The starting design is a 63-residue minibinder made of two helices, modelled against a TetR/AcrR family transcriptional regulator from Streptomyces. All structures and effects here are computational: a predicted interface, rather than an experiment, decides each outcome.

Target sequence: MLGVAGGARAGIGKGTVFRHFPTKEDLFAAIISEEIDGLVTVGRQQADQADADAALLQFMSAGVELYANNRALAEALRMVSDVRHPEIQAGQEQLIATAESLARRAQRDGSLRADLNGQDVMLLICGVYYTAAPLLAADPSAWRRYLRLTFDGMCATGTGPLPPALVHNSLLPTIR

Starting binder: SNLRKQITRVARKGLDEELEELREELEAMGDEELAEEIFEEAKAEAEEAAEELIEAVFEMAGV

This is the structural model for those sequences.
Amino acid sequence: MLGVAGGARAGIGKGTVFRHFPTKEDLFAAIISEEIDGLVTVGRQQADQADADAALLQFMSAGVELYANNRALAEALRMVSDVRHPEIQAGQEQLIATAESLARRAQRDGSLRADLNGQDVMLLICGVYYTAAPLLAADPSAWRRYLRLTFDGMCATGTGPLPPALVHNSLLPTIR
Amino acid sequence: SNLRKQITRVARKGLDEELEELREELEAMGDEELAEEIFEEAKAEAEEAAEELIEAVFEMAGV
């Protein structure tokens, strides 16, 4: 690890920092991973909510709020790199699993349409945020209108089947 | 802001972990006075580098 025997002490401290965070994007990824872990925790706490539809809606609300509160970080990450960082990927898988559990419960015990999965829920959270994003400077709560519209549509009955779901490898937007 | 505090906290935690490993390796050298001298120089340099990294991330995040 250390070449201190060579008499060159300069750079040891700088190398120590870069060993943990080789790039500023790695520090960003650590911060995003913490936010994802927080949302996973929120979703797991909804298991105690007796109303299955409310549990799912509360999780979706927390997810949209995460995007709204971390707008600058999400935009910076979108501009500088692919969000396939392993730590972020693992967190996204946990979010999809959490969303899947809440959706299945709302399908059994609530009014959620049967042809949605956890990936659909996560993509719709992202969609609600980006739909409302141009409005947030004027009204930070503007996304709540579009979340309600989206959630009502997810619970709509009497509609025909959806086109088949696709597998998606990232829940964060990227610039290509 | 909360994001500035989060960036600083995460960076500091990583720095502290690496500095603890550095201290342990220096102490294994058997010369306590030299190990402490090298550690304190490395620590000051690492803290300065961490401040530069944090500021770069503030700028990138727009905070």

On the binder's first helix, Leu3, Ile7, Val10 and Ala11 cover a hydrophobic patch made of target Leu27, Ile31 and Leu73. At its edge, binder Gln6 hydrogen-bonds to target Glu34 and Glu35, and binder Arg9 forms a salt bridge with Glu34. Further along, binder Glu18 meets the target loop at Thr16, Arg19 and His20. The second helix runs past target residues 9 to 17, then lays its Leu53, Val57 and Met60 across target Phe21, Lys24, Leu27 and Phe28. Each variant is built on, and compared with, the best design so far, the baseline.

## Variant 1

With p.Arg9Glu/p.Glu18Arg/p.Leu26Phe, the modelled interface deteriorates, and no reliable pose emerges. Both charge reversals on the first helix replace a salt bridge with likely repulsion: binder Glu9 would face target Glu34, and binder Arg18 would face target Arg19. Binder Leu26 has no steady contact to lose. The individual effects cannot be separated.

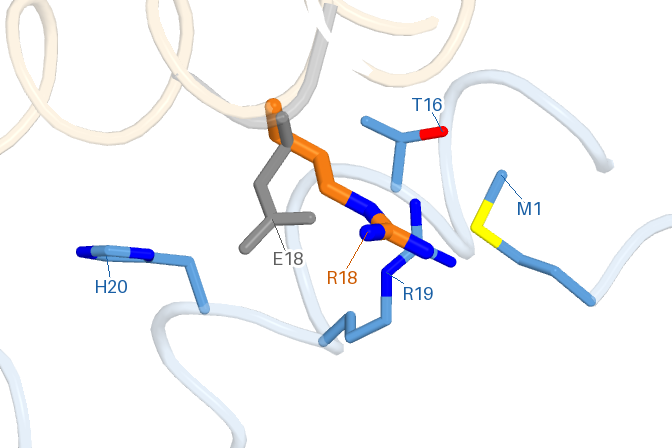
The p.Glu18Arg substitution overlaid on the baseline pose, with the old side chain gray, the new one orange, and target residues, including Thr16, Arg19 and His20, blue. Dashes in these pictures mark polar contacts in a single prediction; some don't hold up in repeat predictions, and the text doesn't count them.

## Variant 2

The single substitution p.Ala46Leu gives a poorer predicted binder. Ala46, on the second helix, lies against target Gly13, and with leucine the binder has no confident placement. A methyl group allows a close approach to the target backbone, which the larger side chain probably obstructs.

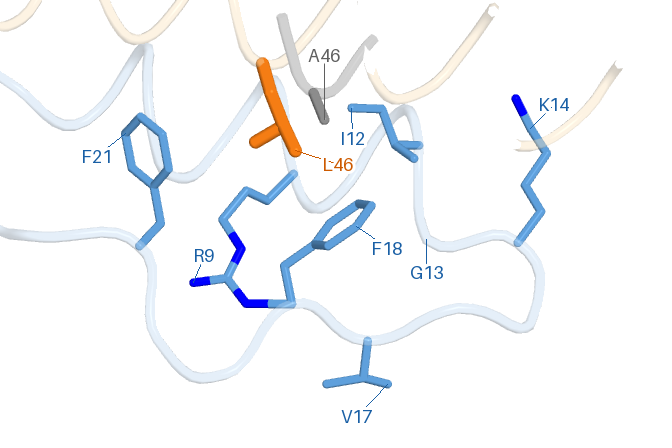
The p.Ala46Leu site beside target Ile12, Gly13, Lys14 and Val17.

## Variant 3

With p.Glu18Asp, the modelled interaction gets stronger, and this becomes the baseline. The shorter acid gives up the salt bridge to target Arg19 and the packing on Thr16. It keeps a hydrogen bond to His20, adds hydrogen bonds to the backbone of Arg19 and His20, and packs on Phe18. Aspartate seems to have the right reach for this loop's main chain. Elsewhere, binder Glu17 picks up target His20, while binder Glu45 loses its backbone bonds to target Gly11 and Gly13.

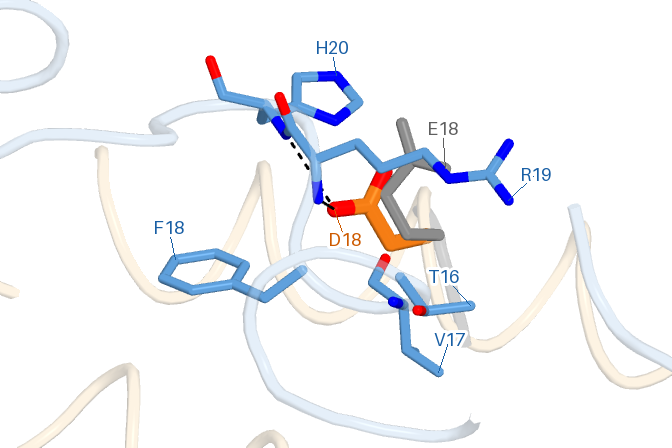
The p.Glu18Asp site against target Phe18, Arg19 and His20.

## Variant 4

The combination p.Gly14Ser/p.Glu25Ala/p.Leu53Met underperforms badly in silico, and its docking is uncertain. Binder Leu53 is central to the second helix's contact, touching target Phe18, Phe21, Thr23, Lys24 and Leu27, and a flexible methionine may fill that space less well. Binder Gly14 only grazes the target loop, where serine could also crowd it, and Glu25 is peripheral. No single substitution can be blamed.

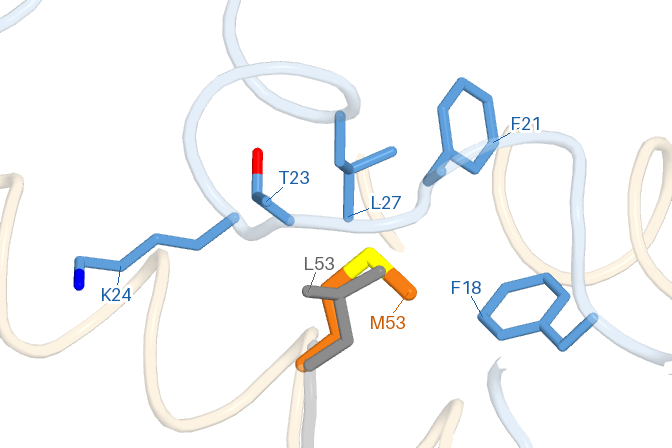
The p.Leu53Met substitution overlaid on the baseline pose, among target Phe18, Phe21, Lys24 and Leu27.

## Variant 5

Together, p.Leu3Gln/p.Glu17Asn/p.Ala42Leu are predicted to destabilize the complex severely. In the baseline, binder Leu3 brushes target Ile31 and Asn70, binder Glu17 hydrogen-bonds to target His20, and binder Ala42 rests on target Ile12. Added polarity, shorter reach or extra bulk could each hurt, but there is no dependable pose to distinguish them.

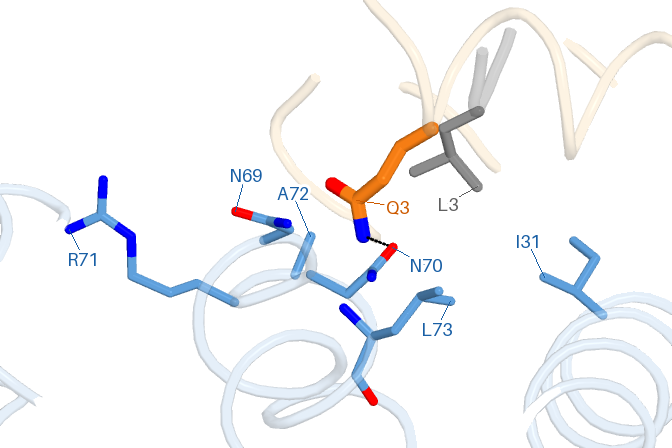
The p.Leu3Gln site near target Ile31, Asn70 and Leu73.

## Variant 6

With p.Leu22Tyr/p.Ala35Ser/p.Ala61Val, the modelled interface improves greatly, and all three substitutions are carried forward. At the end of the second helix, Ala61 hardly reaches target Phe28 and Ala72, whereas valine packs on both and on Leu73 and Ala76. Binder position 22 moves from target Leu2 to Ile12, and position 35 stays off the interface. Binder Lys13 also gains a salt bridge to target Glu34, while binder Glu17 lets go of target His20. Filling the hydrophobic recess at position 61 is an attractive explanation, though that substitution is not tested alone.

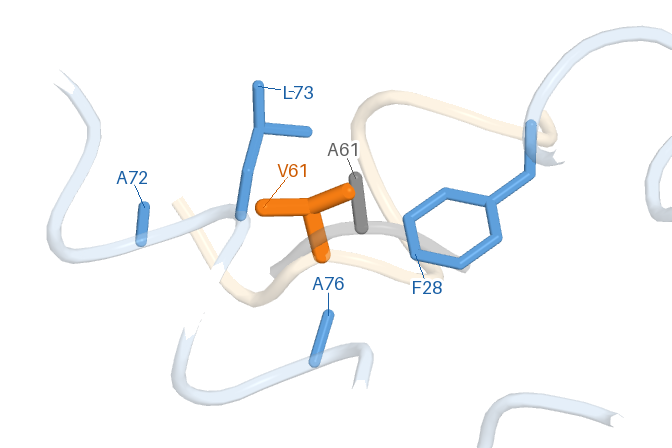
The p.Ala61Val site with target Phe28, Ala72, Leu73 and Ala76, the old binder overlaid on the new pose.

## Variant 7

Introducing p.Ile7Thr/p.Glu25Ile/p.Val57Glu makes a far poorer predicted binder, with no settled pose. Binder Ile7 packs on target Ile31, and binder Val57 on target Lys24, Leu27 and Phe28, while position 25 makes no steady contact. Threonine offers less hydrophobic surface, and glutamate puts a charge into a largely nonpolar patch. Either could account for the loss, despite the nearby lysine.

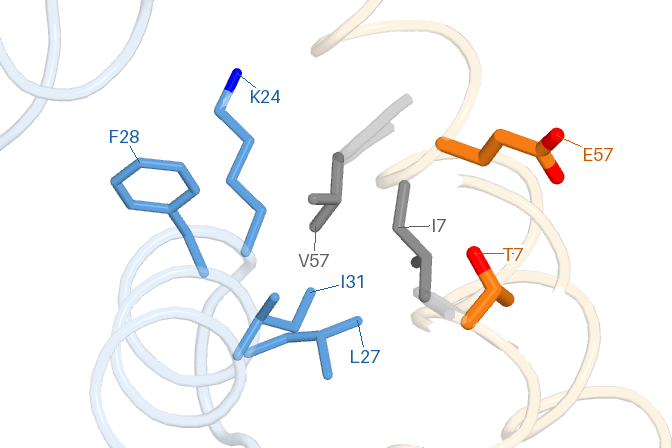
The p.Val57Glu and p.Ile7Thr substitutions overlaid on the baseline pose, with target Lys24, Leu27, Phe28 and Ile31.

## Variant 8

Under p.Leu53Ala/p.Ala56Ser/p.Val63Ala, the modelled interaction gets much weaker, and the binder cannot be placed confidently. Alanine at 53 removes most of the side chain covering target Phe21, Lys24 and Leu27, plausibly leaving a cavity. Serine also adds polarity where binder Ala56 meets target Lys24, and the terminal Val63 only skims target Ala72. Position 53 is the main suspect, without being isolated.

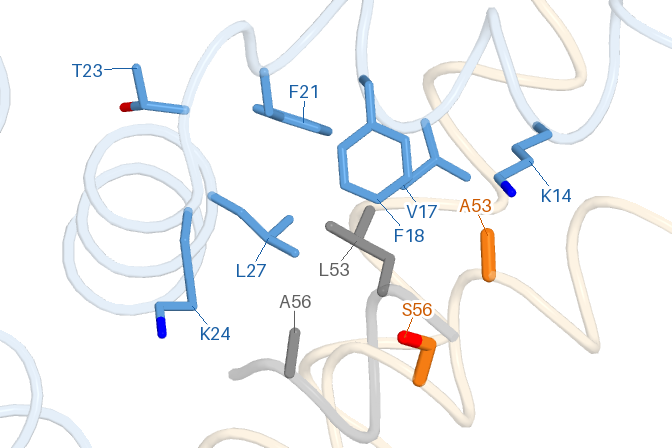
The p.Leu53Ala and p.Ala56Ser sites facing target Phe21, Lys24 and Leu27.

## Variant 9

On its own, p.Val10Ala is predicted to destabilize the complex strongly. Val10 projects from the first helix onto target Leu27, Ala30 and Ile31. Losing just two methyl groups leaves no credible pose, which suggests that this patch needs more hydrophobic bulk than alanine supplies.

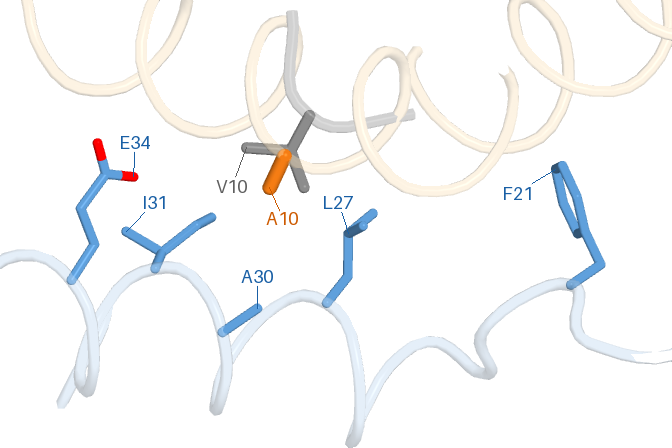
The p.Val10Ala site over target Leu27, Ala30 and Ile31.

## Variant 10

The substitution p.Leu34Phe outperforms the baseline in silico and is kept. Neither side chain at this second-helix position touches the target steadily, but the pose shifts. Binder Val10 trades target Ala30 for Phe21, and binder Leu15 trades target Thr16 for Phe18. Target Glu34 regains its hydrogen bond from binder Gln6 and loses its salt bridge to binder Lys13. The effect appears indirect, perhaps through packing between the binder's helices, and the contacts do not establish its cause.

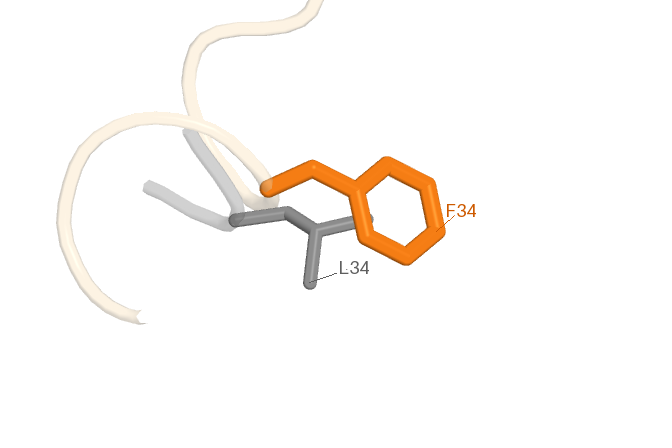
The p.Leu34Phe site, the old binder overlaid on the new pose, with no target residue close enough to draw.

## Variant 11

The modelled interface deteriorates with p.Arg9Ser. Binder Arg9 forms a salt bridge with target Glu34, whereas the short, neutral serine makes no steady contact. Nothing else changes notably, so the lost charge pair is the likely cause.

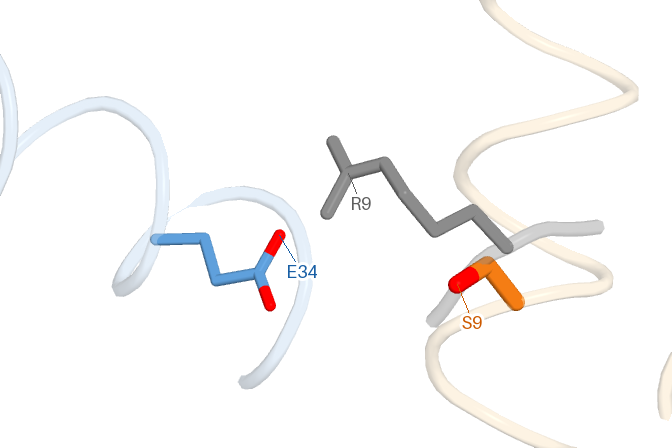
The p.Arg9Ser site opposite target Glu34.

## Variant 12

The set p.Val10Lys/p.Asp18Trp/p.Ala50Ile is a much poorer predicted binder. Binder Lys10 keeps valine's packing partners and forms a salt bridge with target Glu34, but binder Gln6 and Arg9 lose their bonds to that residue. Binder Trp18 leaves target Arg19 and His20 for Ile12 and Val17, and Ile50 touches target Phe18 just as alanine does. The new contacts apparently fail to repay the disrupted polar ones, though each substitution's share is unknown.

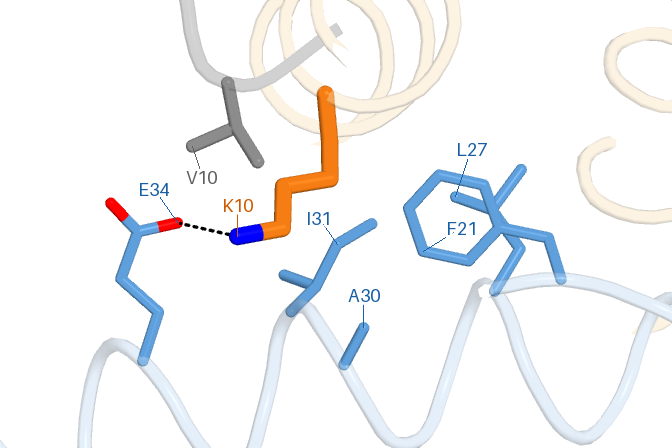
The p.Val10Lys site among target Phe21, Leu27, Ile31 and Glu34.

## Variant 13

With p.Asp18Asn, the modelled interaction gets far weaker. Binder Asn18 bonds to the backbone of target Val17 and to His20, but aspartate's backbone bonds to Arg19 and His20 are gone. The two side chains are nearly the same size, so the loop probably prefers a carboxylate, whose oxygens can both accept hydrogen bonds. Taken with the glutamate result, length and charge both seem to matter.

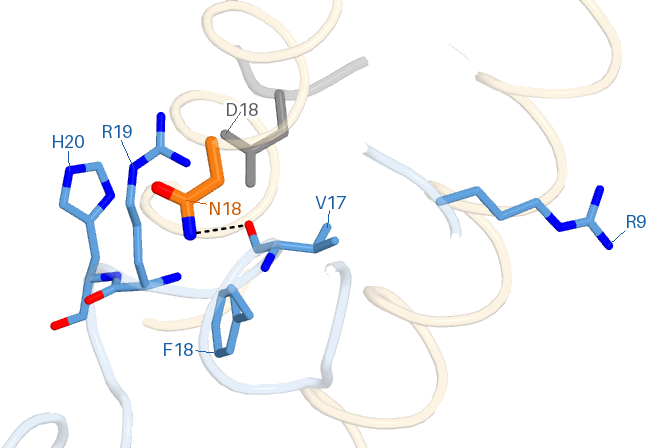
The p.Asp18Asn site beside target Val17, Phe18, Arg19 and His20.

## Variant 14

The substitution p.Val10Ile performs about the same in silico, so valine stays. Isoleucine retains target Phe21, Leu27 and Ile31 and extends to Ala30 and Glu34. Valine seems to cover the essential surface already, so the extra carbon is tolerated without evident benefit.

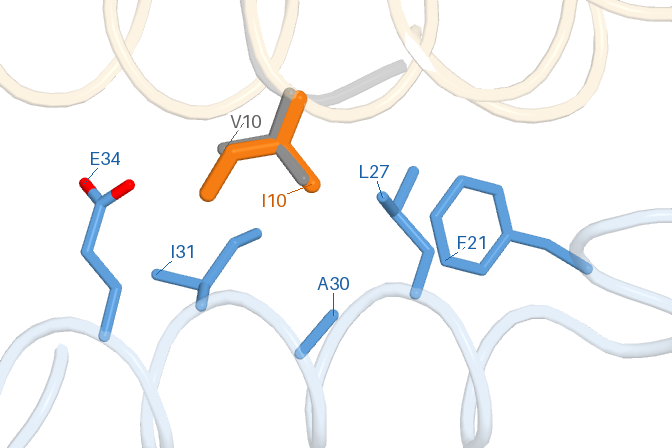
The p.Val10Ile site with target Phe21, Leu27, Ala30, Ile31 and Glu34.

## Variant 15

With p.Leu19Gly, the modelled interface deteriorates sharply, and no trustworthy pose remains. Binder Leu19 has only a glancing contact with target Val17, too little to explain this. Glycine favors helices poorly and may loosen the segment that presents binder Asp18.

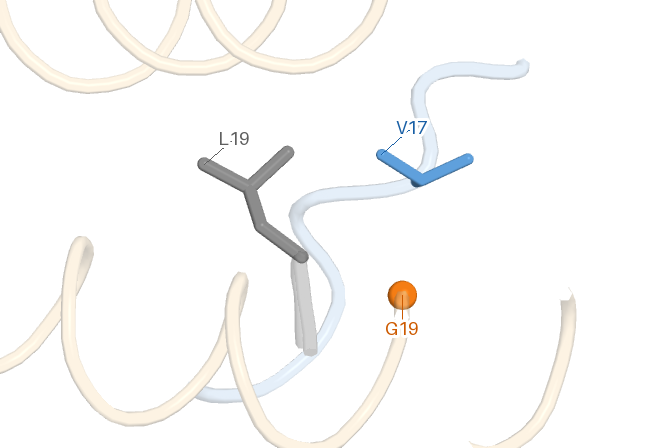
The p.Leu19Gly substitution overlaid on the baseline pose, near target Val17.

## Variant 16

Making p.Ile7Asp is predicted to destabilize the complex greatly, leaving its arrangement unresolved. Aspartate replaces the first helix's hydrophobic contact with target Ile31 by a charge, not far from target Glu35. Lost packing and the cost of burying a carboxylate probably both contribute.

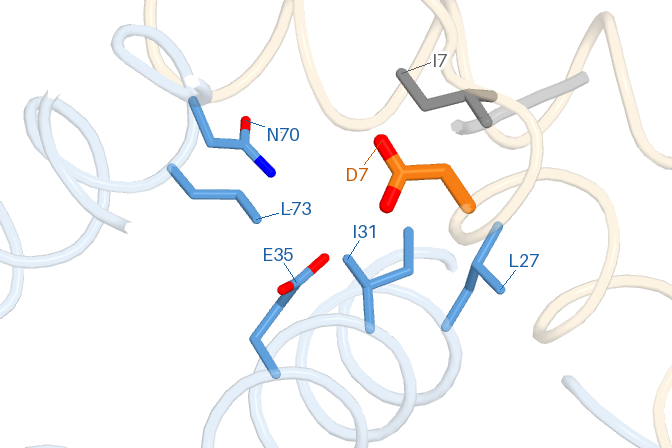
The p.Ile7Asp site near target Leu27, Ile31 and Glu35.

## Variant 17

The design carrying p.Ile7Leu underperforms by a wide margin in silico. Leucine still packs on target Ile31 and adds Leu27, but the pose shifts. Binder Gln6 loses its hydrogen bond to target Glu34, and binder Leu15 and Asp18 come off target Phe18. New contacts, including binder Gly14 with target His20, evidently do not compensate. Hydrophobicity alone seems insufficient here, and isoleucine's shape may help seat the helix.

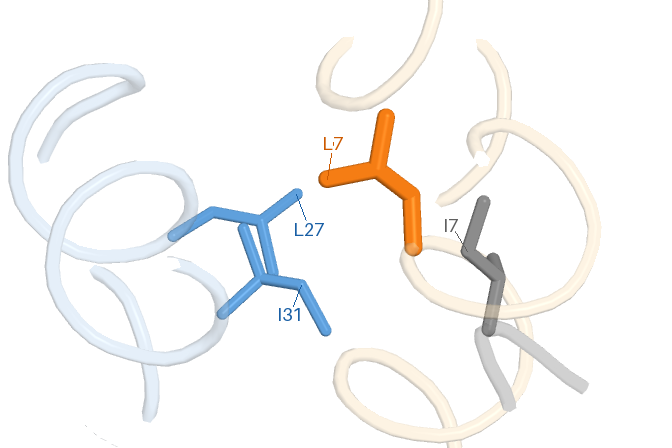
The p.Ile7Leu site against target Leu27 and Ile31.

## Variant 18

With p.Leu3Tyr/p.Gln6Leu/p.Glu52Asp, the modelled interaction gets much weaker. Binder Leu6 still packs on target Ile31 but cannot make glutamine's hydrogen bonds to Glu34 and Glu35. Binder Tyr3 lies on target Arg71 and Ala72, having left Leu73, and position 52 remains out of contact. Both changes on the first helix are plausible causes.

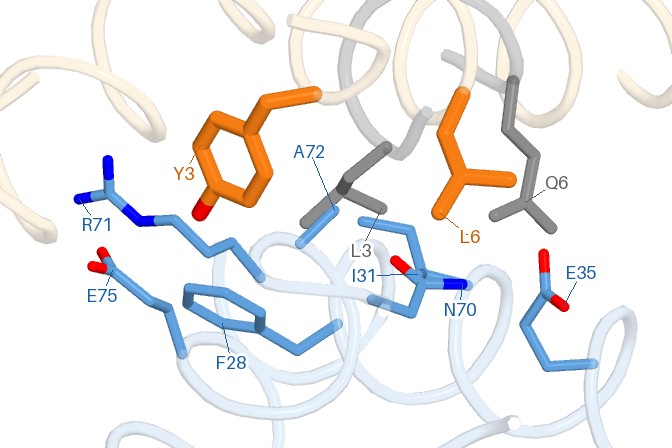
The p.Gln6Leu and p.Leu3Tyr sites with target Ile31, Glu35, Arg71 and Ala72.

## Variant 19

Exchanging aromatics through p.Tyr22Trp yields a poorer predicted binder. Both rings pack on target Val17 from the first helix, and binder Ala46 gains a contact with that residue too. The contacts offer no clear reason for the decline.

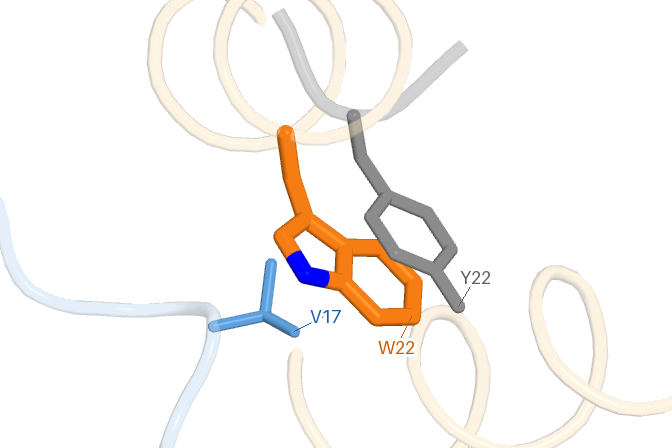
The p.Tyr22Trp site next to target Val17.

## The resulting design

The best design is variant 10, which carries p.Glu18Asp/p.Leu22Tyr/p.Leu34Phe/p.Ala35Ser/p.Ala61Val. It is a far better predicted binder than the start, with a confidently modelled interface.

Final binder: SNLRKQITRVARKGLDEDLEEYREELEAMGDEEFSEEIFEEAKAEAEEAAEELIEAVFEMVGV

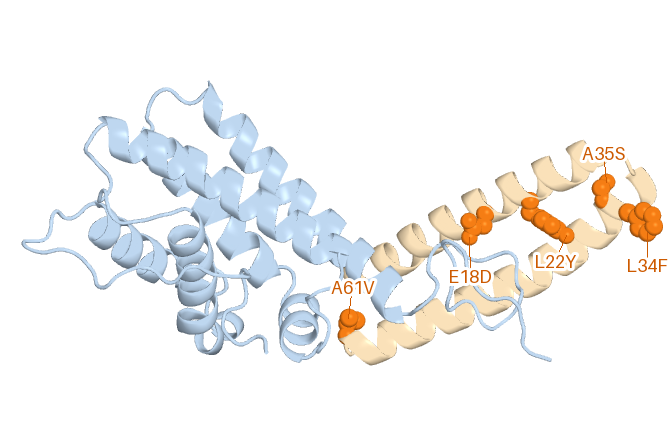
The whole final complex, target in pale blue and binder in pale orange, with side chains that differ from the start as orange spheres.

## What the target wants

The predictions favor closely fitted hydrophobic side chains over target Phe21, Leu27, Phe28 and Ile31. On the binder, that means isoleucine at 7 and valine or isoleucine at 10. Leu53, Val57, Met60 and Val61 continue the surface toward target Ala76, although their support comes from contacts or combined substitutions rather than individual tests.

Around this core, the models favor aspartate at binder position 18, bonded to the backbone of target Arg19 and His20, and arginine at 9, paired with target Glu34. A hydrogen-bonding glutamine at 6 also appears to suit target Glu34 and Glu35. Tyrosine is preferred to tryptophan at 22, and phenylalanine at 34 helps without touching the target.

The predictions disfavor aspartate or even leucine at 7, alanine at 10, loss of the positive charge at 9, a neutral amide at 18, glycine at 19 and, at least in the starting pose, leucine at 46. Extra contacts alone do not make a better predicted binder, particularly when they displace the existing polar bonds.